Mutating a nanobody against a Pseudomonas CZB domain-containing protein

The surface covered by this nanobody, on a CZB domain-containing protein from Pseudomonas, consisted of a highly charged loop and the helical stretches beside it. Every structure and binding effect here is a model's presumably reasonable guess, and nothing was measured.

Target sequence: MAQSFSRTTETAVEAMERLHRLAGNMRQGIESSSFRAGIELANLDELSLKFVVYNHVLDASRQQAPNLPDERECRFGRWYYGEANRGMHKQDHFRQIERPHIVVHEQGQQAIQAFSRQALDETLACLGRMEEANLEVMRIVAYVVQEQEAARSCNEFA

Starting nanobody: QVQLVESGGGLVQPGGSLRLSCAASGFTFSKRIMTWVRQAPGKGPEWIATIDPQGDTEYADSTKGRFTISRDNAKNTLYLQMTSLKPEDTALYYCARGYLRVVTEGSLRYRGPGTQVTVSS

Predicted structure:
């Protein structure tokens, strides 16, 4: 009778410990998927900026330069500066995303301004710099995702 | 080009009220998310409140219920009504364009120089 109670208690403790570890693993998995969403949002923002520029160029009847969202108004920016990522802003590589992301939006806006002045060479140069900056954002985000996945693997062996 | 100029700061006694204004130019104010941020001496910047183009607002817990953000799109002006002021509210207050729930060094890109609020008895 005492051995049966003791064995049941030990099994319950082990089950609780296993559930605790599983919850931790699920939380880390959810956090990793949010960074992959970040890459997709950055791609959509770049495509949207390019589409606005090309649509403006192709529609000669439109004379008003469009207002592009800045880096804190786009989908990626709302994710990056959102409450869910507050803790991530303490990590060096996550902070490094900000500068190239700002450049994406700066160059997109400058492309629109250059186009409104009919400075087509400048427009293309701005779009090129915008695209290069967005590739840098994607590289850093991918590194952050990989870094978090490596940290999770280390925790499994520690 | 993009300009944000804050005003309305000053010295006030605890429990007092102030209304801050932020005059905006060089962009389409009515289409932009606008934010108030403060920075006390020796401390990092602190997000206070945000208002979107539709008038939906968010507030930091530290100032919720005491501060009210509003906008007048016709005047290109952002406001912060502050009441029940405490010594802890002493800071440089500035407006910024954009979503700034997390305030970073890059947040300085589109902000004004700020207006000083000092709460002292």
């Amino acid at each position: 009778m005492a051995q049966s109670f003791s064995r049941t208690t030990e099994t319950a403790v082990e089950a609780m410990e296993r559930l605790h570890r599983l919850a931790g693993n699920m939380r880390q998995g959810i956090e990793s998927s949010s960074f992959r969403a970040g890459i997709e949002l950055a791609n959509l923002d770049e495509l949207s900026l390019k589409f606005v520029v090309y649509n403006h160029v192709l529609d000669a009847s439109r004379q008003q330069a469009p207002n592009l969202p800045d880096e804190r108004e786009c989908r990626f920016g709302r994710w990056y500066y959102g409450e869910a990522n507050r803790g991530m802003h303490k990590q060096d590589h996550f902070r490094q995303i900000e500068r190239p992301h700002i450049v994406v939006h700066e160059q997109g806006q400058q492309a629109i301004q250059a186009f409104s002045r009919q400075a087509l060479d400048e427009t293309l140069a701005c779009l090129g710099r915008m695209e290069e900056a967005n590739l840098e954002v994607m590289r850093i985000v991918a590194y952050v995702v990989q870094e978090q996945e490596a940290a999770r693997s280390c925790n499994e062996f520690a | 080009q993009v300009q944000l100029v804050e005003s309305g700061g000053g010295l006030v006694q605890p429990g007092g009220s102030l209304r801050l204004s932020c005059a905006a130019s060089g962009f389409t104010f009515s289409k932009r998310i606008m934010t108030w941020v403060r920075q006390a001496p020796g401390k990092g910047p602190e997000w206070i409140a945000t208002i979107d183009p539709q008038g939906d607002t968010e507030y930091a817990d530290s100032t919720k219920g005491r501060f009210t953000i509003s906008r007048d799109n016709a005047k290109n002006t952002l406001y912060l009504q502050m009441t029940s002021l405490k010594p802890e509210d002493t800071a440089l207050y500035y407006c910024a364009r954009g979503y700034l729930r997390v305030v970073t060094e890059g947040s300085l890109r589109y902000r004004g120089p700020g207006t000083q609020v000092t709460v002292s008895s």

Numbering is sequential along each chain and follows no antibody scheme. The target loop ran from Asn67 to Glu73, and the site also included Arg78, Tyr81, Gly82, Glu83, Arg86, His89, Glu98, Ile102 and Glu106. The nanobody met it with CDR1 positions 32 and 33 and a CDR3 stretch from 97 to 109. A script chose the nanobody mutations, making each variant from the best design so far, called the template.

The first variant carried R101P. Nanobody Arg101 formed a salt bridge with target Glu83 and a backbone hydrogen bond to target Arg86, whose positive charge lay close to its own. Against the template, the variant was predicted to bind tighter, and it became the new template. Pro101 kept the hydrogen bond and rested against Glu83. Proline may have stiffened CDR3 in a useful shape while also removing the charge repulsion.

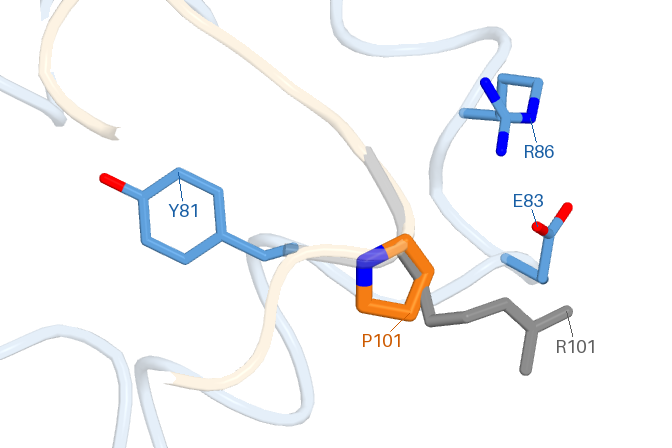
R101P beside target Tyr81, Glu83 and Arg86, with the old side chain gray, the new one orange and target residues blue. Dashes in these pictures mark polar contacts in a single prediction; the discussion ignores those that don't recur across predictions.

R32I changed a CDR1 arginine that hydrogen-bonded to target Asn67 and the Leu68 backbone and formed a salt bridge with Glu73. In the prediction, this variant fell far short of the template. The model could not place it reliably, so its contacts were unknown. An isoleucine side chain can supply neither the charge nor the hydrogen bonds, which probably explained the loss.

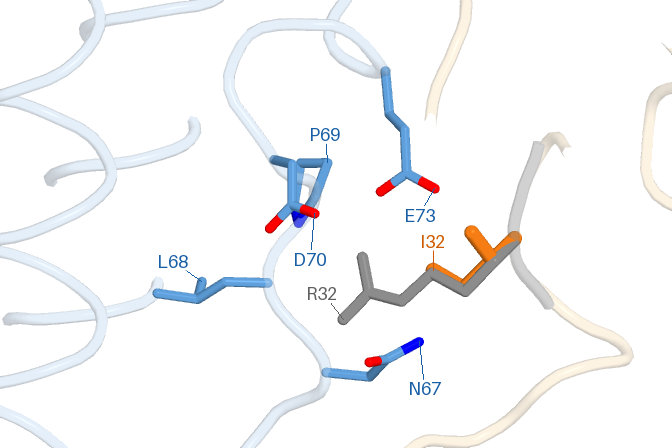
R32I overlaid on the template's pose, near target Asn67, Leu68, Asp70 and Glu73.

G98Q and R109V came together. Nanobody Gly98 only grazed target Arg72 and Glu73, while Arg109 formed salt bridges with target Glu71 and Glu106 and lay against Ile102. The pair was predicted to be highly detrimental to binding. No trustworthy complex emerged. Lost charge pairing or crowding at the former glycine could each have been responsible.

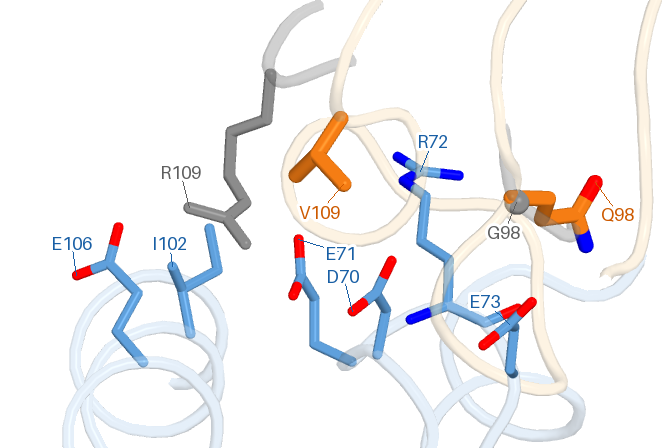
G98Q and R109V overlaid on the template's pose, near target Glu71, Arg72, Glu73, Ile102 and Glu106.

The next variant combined P101L and V102M. Nanobody Pro101 touched target Glu83 and Arg86. Its neighbor Val102 made backbone hydrogen bonds to target Arg72 and Tyr81, with its side chain against Tyr81, Arg86 and His89. When both mutations were introduced, modelled binding was greatly weakened. The binding geometry was uncertain, so neither could be singled out, though two longer side chains may have been hard to fit.

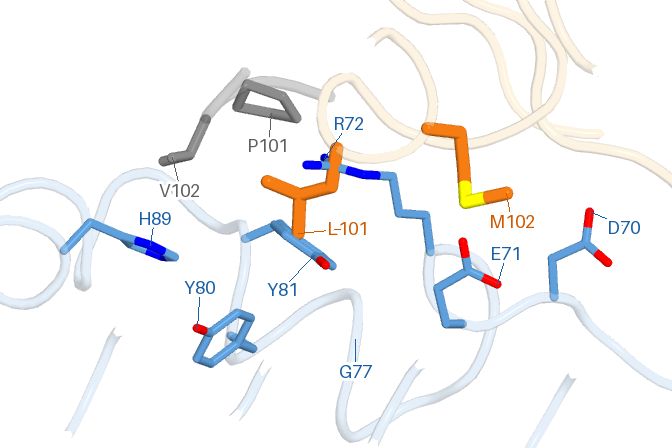
P101L and V102M overlaid on the template's pose, with target residues including Arg72, Tyr81 and His89.

V102Y changed only the valine lying against target Tyr81, Arg86 and His89. It appeared to leave predicted affinity lower. Tyr102 kept the same partners, but nanobody Tyr99 lost its backbone hydrogen bond with target Arg72 and leaned on that residue instead. The larger ring probably nudged the neighboring backbone out of position.

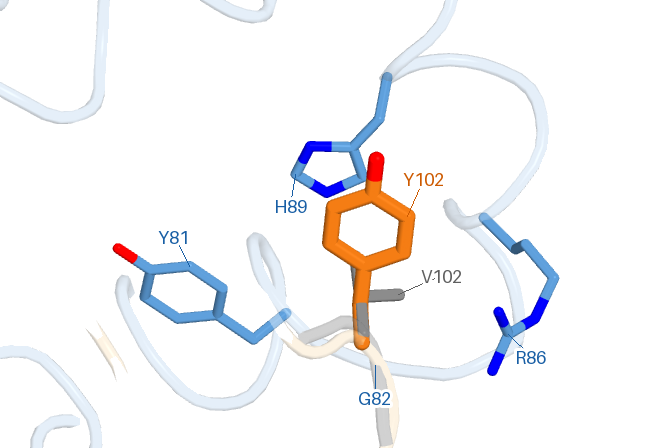
V102Y among target Tyr81, Gly82, Arg86 and His89.

P101S replaced the proline that sat against target Glu83 and hydrogen-bonded through its backbone to Arg86. Compared with the template, the variant was expected to bind more weakly. Ser101 kept that bond and added one to the backbone of target Tyr81. The extra bond apparently did not make up for proline's packing and rigidity.

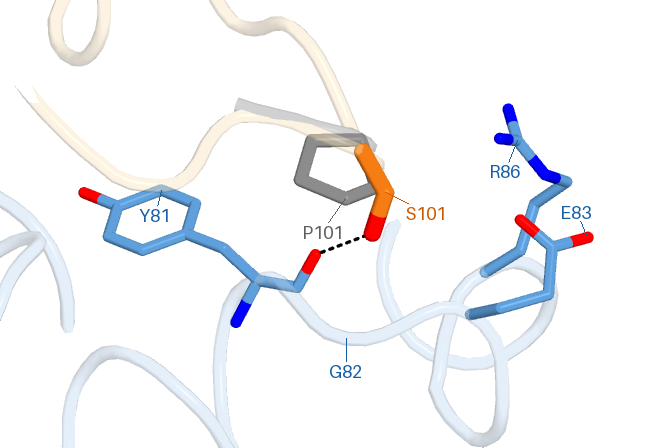
P101S beside target Tyr81, Gly82, Glu83 and Arg86.

L100G removed a CDR3 side chain that rested on target Arg72. The variant outperformed the template in the model and was carried forward. Gly100 hardly reached Arg72, but nanobody Leu108 now packed against it. Removing one leucine may have made room for the other, or glycine may have let the loop settle more comfortably.

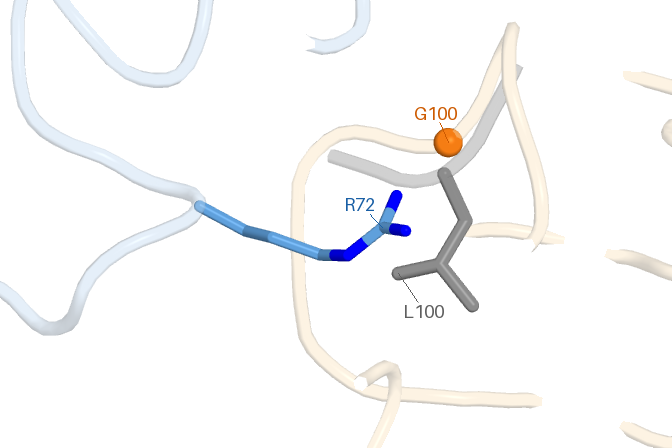
L100G next to target Arg72.

P101R restored the original arginine in this new template, where Pro101 contacted target Gly82, Glu83 and Arg86. The reversion was computed to be detrimental to binding. Arg101 retained only the backbone bond to Arg86, without its former salt bridge, and nanobody Thr104 lost its packing against target Glu98. Proline's advantage thus seemed to hold with a glycine beside it.

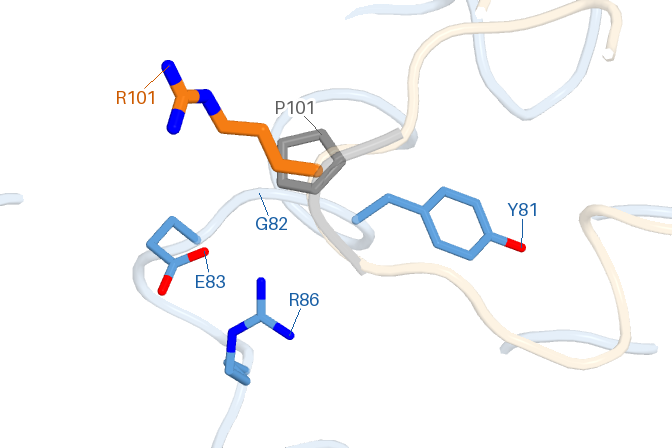
P101R beside target Tyr81, Gly82, Glu83 and Arg86.

R97K and V102T were made together. Nanobody Arg97 formed a salt bridge with target Asp70, and Val102 lay against target Tyr81, Arg86 and His89. With both in place, predicted binding was much weaker. Lys97 kept the salt bridge, while Thr102 gained a hydrogen bond to the Tyr81 backbone but no longer packed against Arg86. Nanobody Pro101 also lost contact with target Glu83, and Ser107 lost its hydrogen bond to target Arg72. Small shifts may have spread along CDR3, but the blame could not be divided between the mutations.

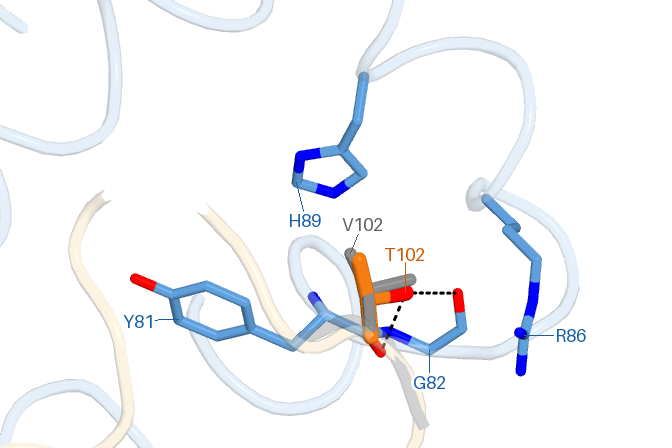
V102T among target Tyr81, Gly82, Arg86 and His89.

G98S added a small polar side chain where nanobody Gly98 just brushed target Arg72. It seemed to leave computed affinity far lower. Ser98 hydrogen-bonded to Arg72, but that arginine lost both its backbone bond with nanobody Tyr99 and its packing with nanobody Leu108. The new side chain probably disturbed the way CDR3 fitted around it.

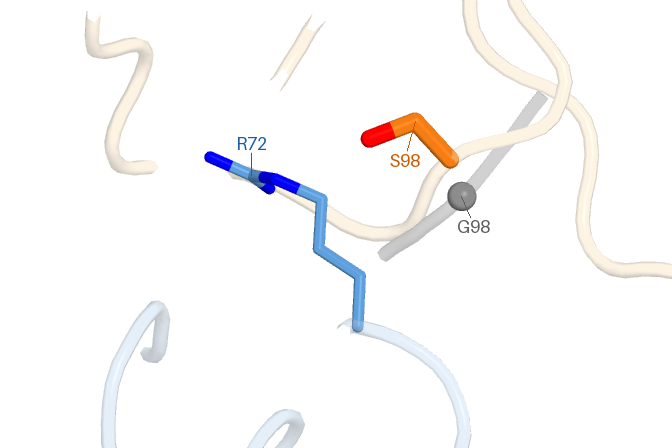
G98S next to target Arg72.

V103W enlarged a CDR3 valine that had only marginal contact with target Arg72. Variant and template were predicted to bind about equally, so the template stayed. Trp103 packed against Arg72 while nanobody Leu108 stopped doing so, and nanobody Arg32 traded packing on target Glu73 for a salt bridge with Asp70. The gains and losses plausibly cancelled.

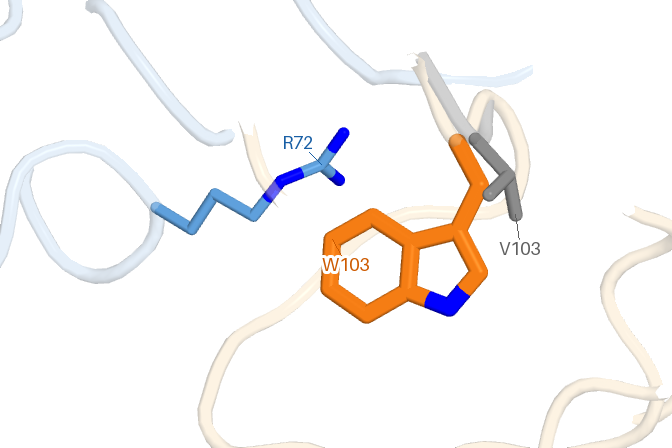
V103W next to target Arg72.

P101Q put a flexible amide side chain in place of the proline lying against target Gly82 and Glu83. The modelled variant underperformed the template. Gln101 kept the Gly82 contact and the backbone bond to target Arg86, and hydrogen-bonded to the Glu83 backbone. Since neutral serine and glutamine both lost to proline, its benefit likely went beyond removing a positive charge and involved the ring itself.

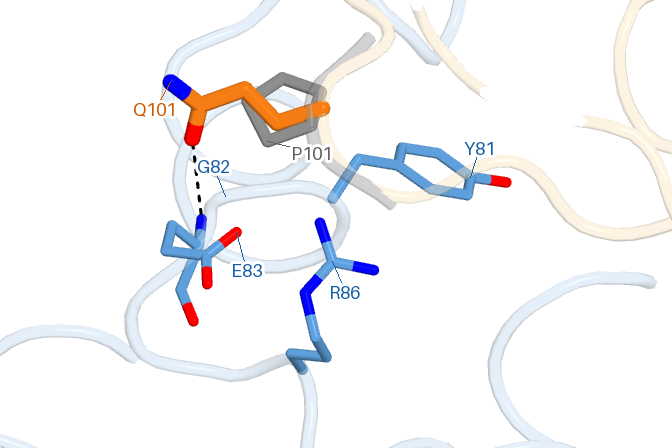
P101Q beside target Tyr81, Gly82, Glu83 and Arg86.

G98Y placed an aromatic ring at the glycine that skimmed target Arg72. It was predicted to be severely detrimental to binding. Tyr98 packed against Arg72, but nanobody Tyr99 lost its backbone bond with that residue and its contact with target Tyr81. Nanobody Arg32 also stopped packing against target Glu73. As with serine, a local contact apparently came at the expense of the neighboring Tyr99.

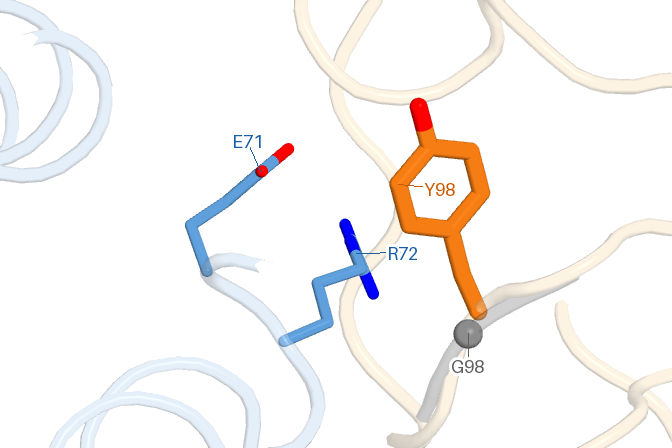
G98Y near target Glu71 and Arg72.

R32Q replaced the CDR1 arginine that, in this template, hydrogen-bonded to target Asn67 and formed a salt bridge with Glu73. When it was introduced, computed binding was weakened. Gln32 made only glancing contact with target Asp70 and Glu73, although nanobody Ser107 gained a backbone bond to target Arg72. Together with R32I, this suggested that the acidic loop favored a long, positively charged side chain here.

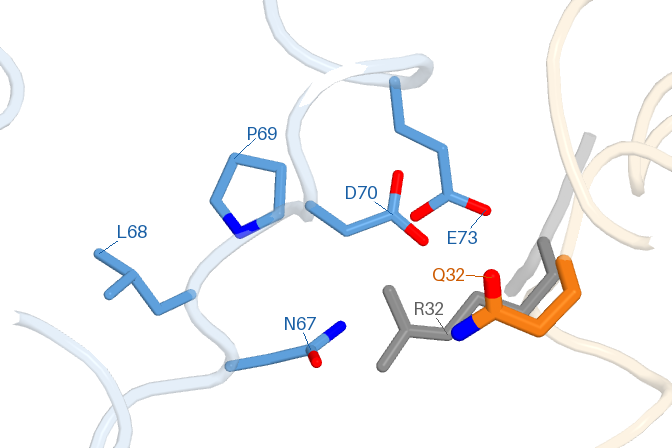
R32Q near target Asn67, Leu68, Asp70 and Glu73.

G106S changed a CDR3 glycine that lightly touched target Glu98 and Ile102. It appeared to leave predicted affinity about where it was, and was not kept. Ser106 made a hydrogen bond to Glu98. Such a bond may gain little when both partners could otherwise bond to water.

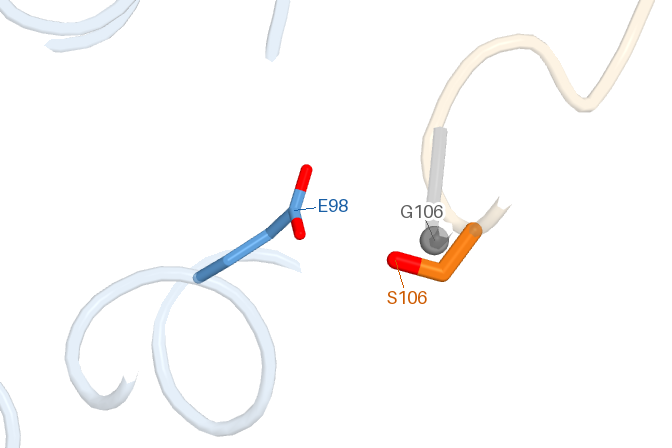
G106S next to target Glu98.

I33W and L108F were paired. In CDR1, Ile33 rested on target Glu73, and in CDR3, Leu108 rested on target Arg72. The variant was predicted to bind tighter than the template and replaced it. Trp33 packed against both Glu73 and target Arg78 and made a backbone hydrogen bond to Glu73, while Phe108 stayed on Arg72. Nanobody Arg32 and Arg109 each gained a salt bridge with target Asp70, the former losing its packing on Glu73 and the latter its bridge to target Glu106. Aromatic rings often pair well with arginine, which may have helped, but neither mutation was tested alone.

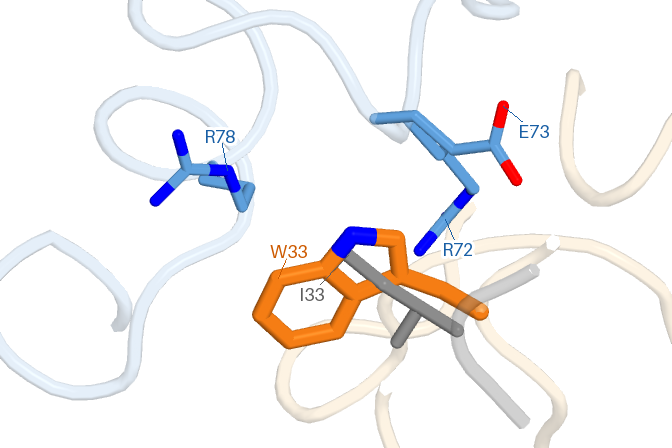
I33W among target Arg72, Glu73 and Arg78.

G98A added a methyl group to the glycine in faint contact with target Arg72 and Glu73. In the model, the variant performed far below the template. It could not be positioned with confidence. Alanine thus fared like serine and tyrosine, suggesting that this position needed either glycine's small size or a backbone shape that other residues adopt poorly.

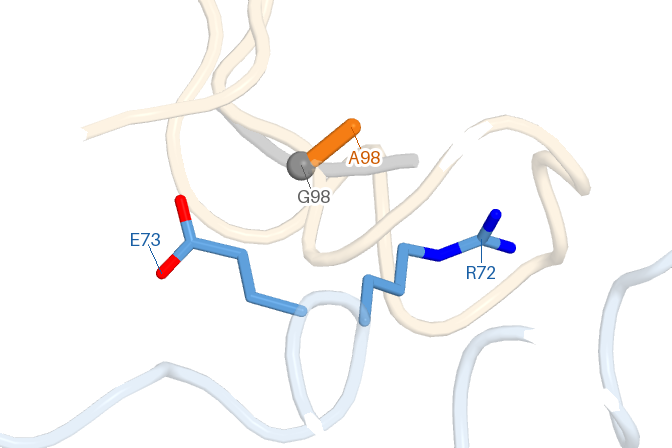
G98A overlaid on the template's pose, near target Arg72 and Glu73.

The best design overall carried I33W, L100G, R101P and L108F. It was predicted to bind far better than the starting nanobody, with a confidently modelled interface.

Final nanobody: QVQLVESGGGLVQPGGSLRLSCAASGFTFSKRWMTWVRQAPGKGPEWIATIDPQGDTEYADSTKGRFTISRDNAKNTLYLQMTSLKPEDTALYYCARGYGPVVTEGSFRYRGPGTQVTVSS

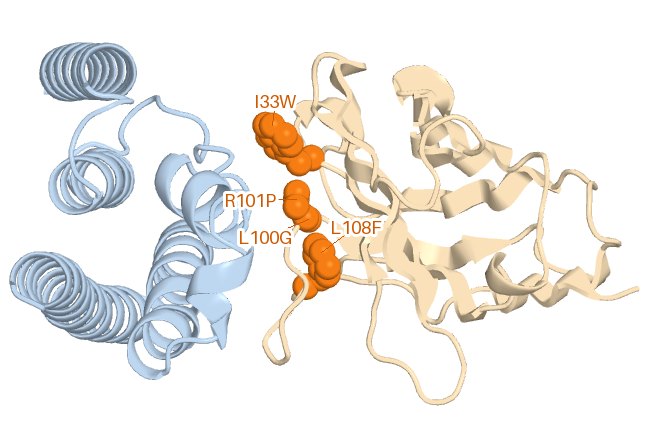
The whole final complex, with the target pale blue, the nanobody pale orange and the side chains that differ from the start as orange spheres.

For this target, the predictions favored positive charge facing the acidic loop. Nanobody Arg32, Arg97 and Arg109 between them paired with target Asp70, Glu71 and Glu73, although only Arg32 was tested alone. Nanobody Tyr99 and Val102 held target Arg72 and Tyr81 through backbone hydrogen bonds and packing, supported by Thr104 on target Glu98 and Ser107 on target Arg72. Within CDR3, the model preferred glycine at 98 and 100, proline at 101 and a compact, nonpolar valine at 102. It also favored aromatic residues at nanobody positions 33 and 108, as a pair, against target Arg78 and Arg72.

The predictions argued against any side chain at nanobody position 98, a neutral residue at 32, a bulky one at 102 and a flexible replacement for Pro101. Tryptophan at 103 and serine at 106 were tolerated without benefit. An added hydrogen bond or packing contact was often not enough to raise predicted affinity, especially when it cost the backbone pairing between nanobody Tyr99 and target Arg72.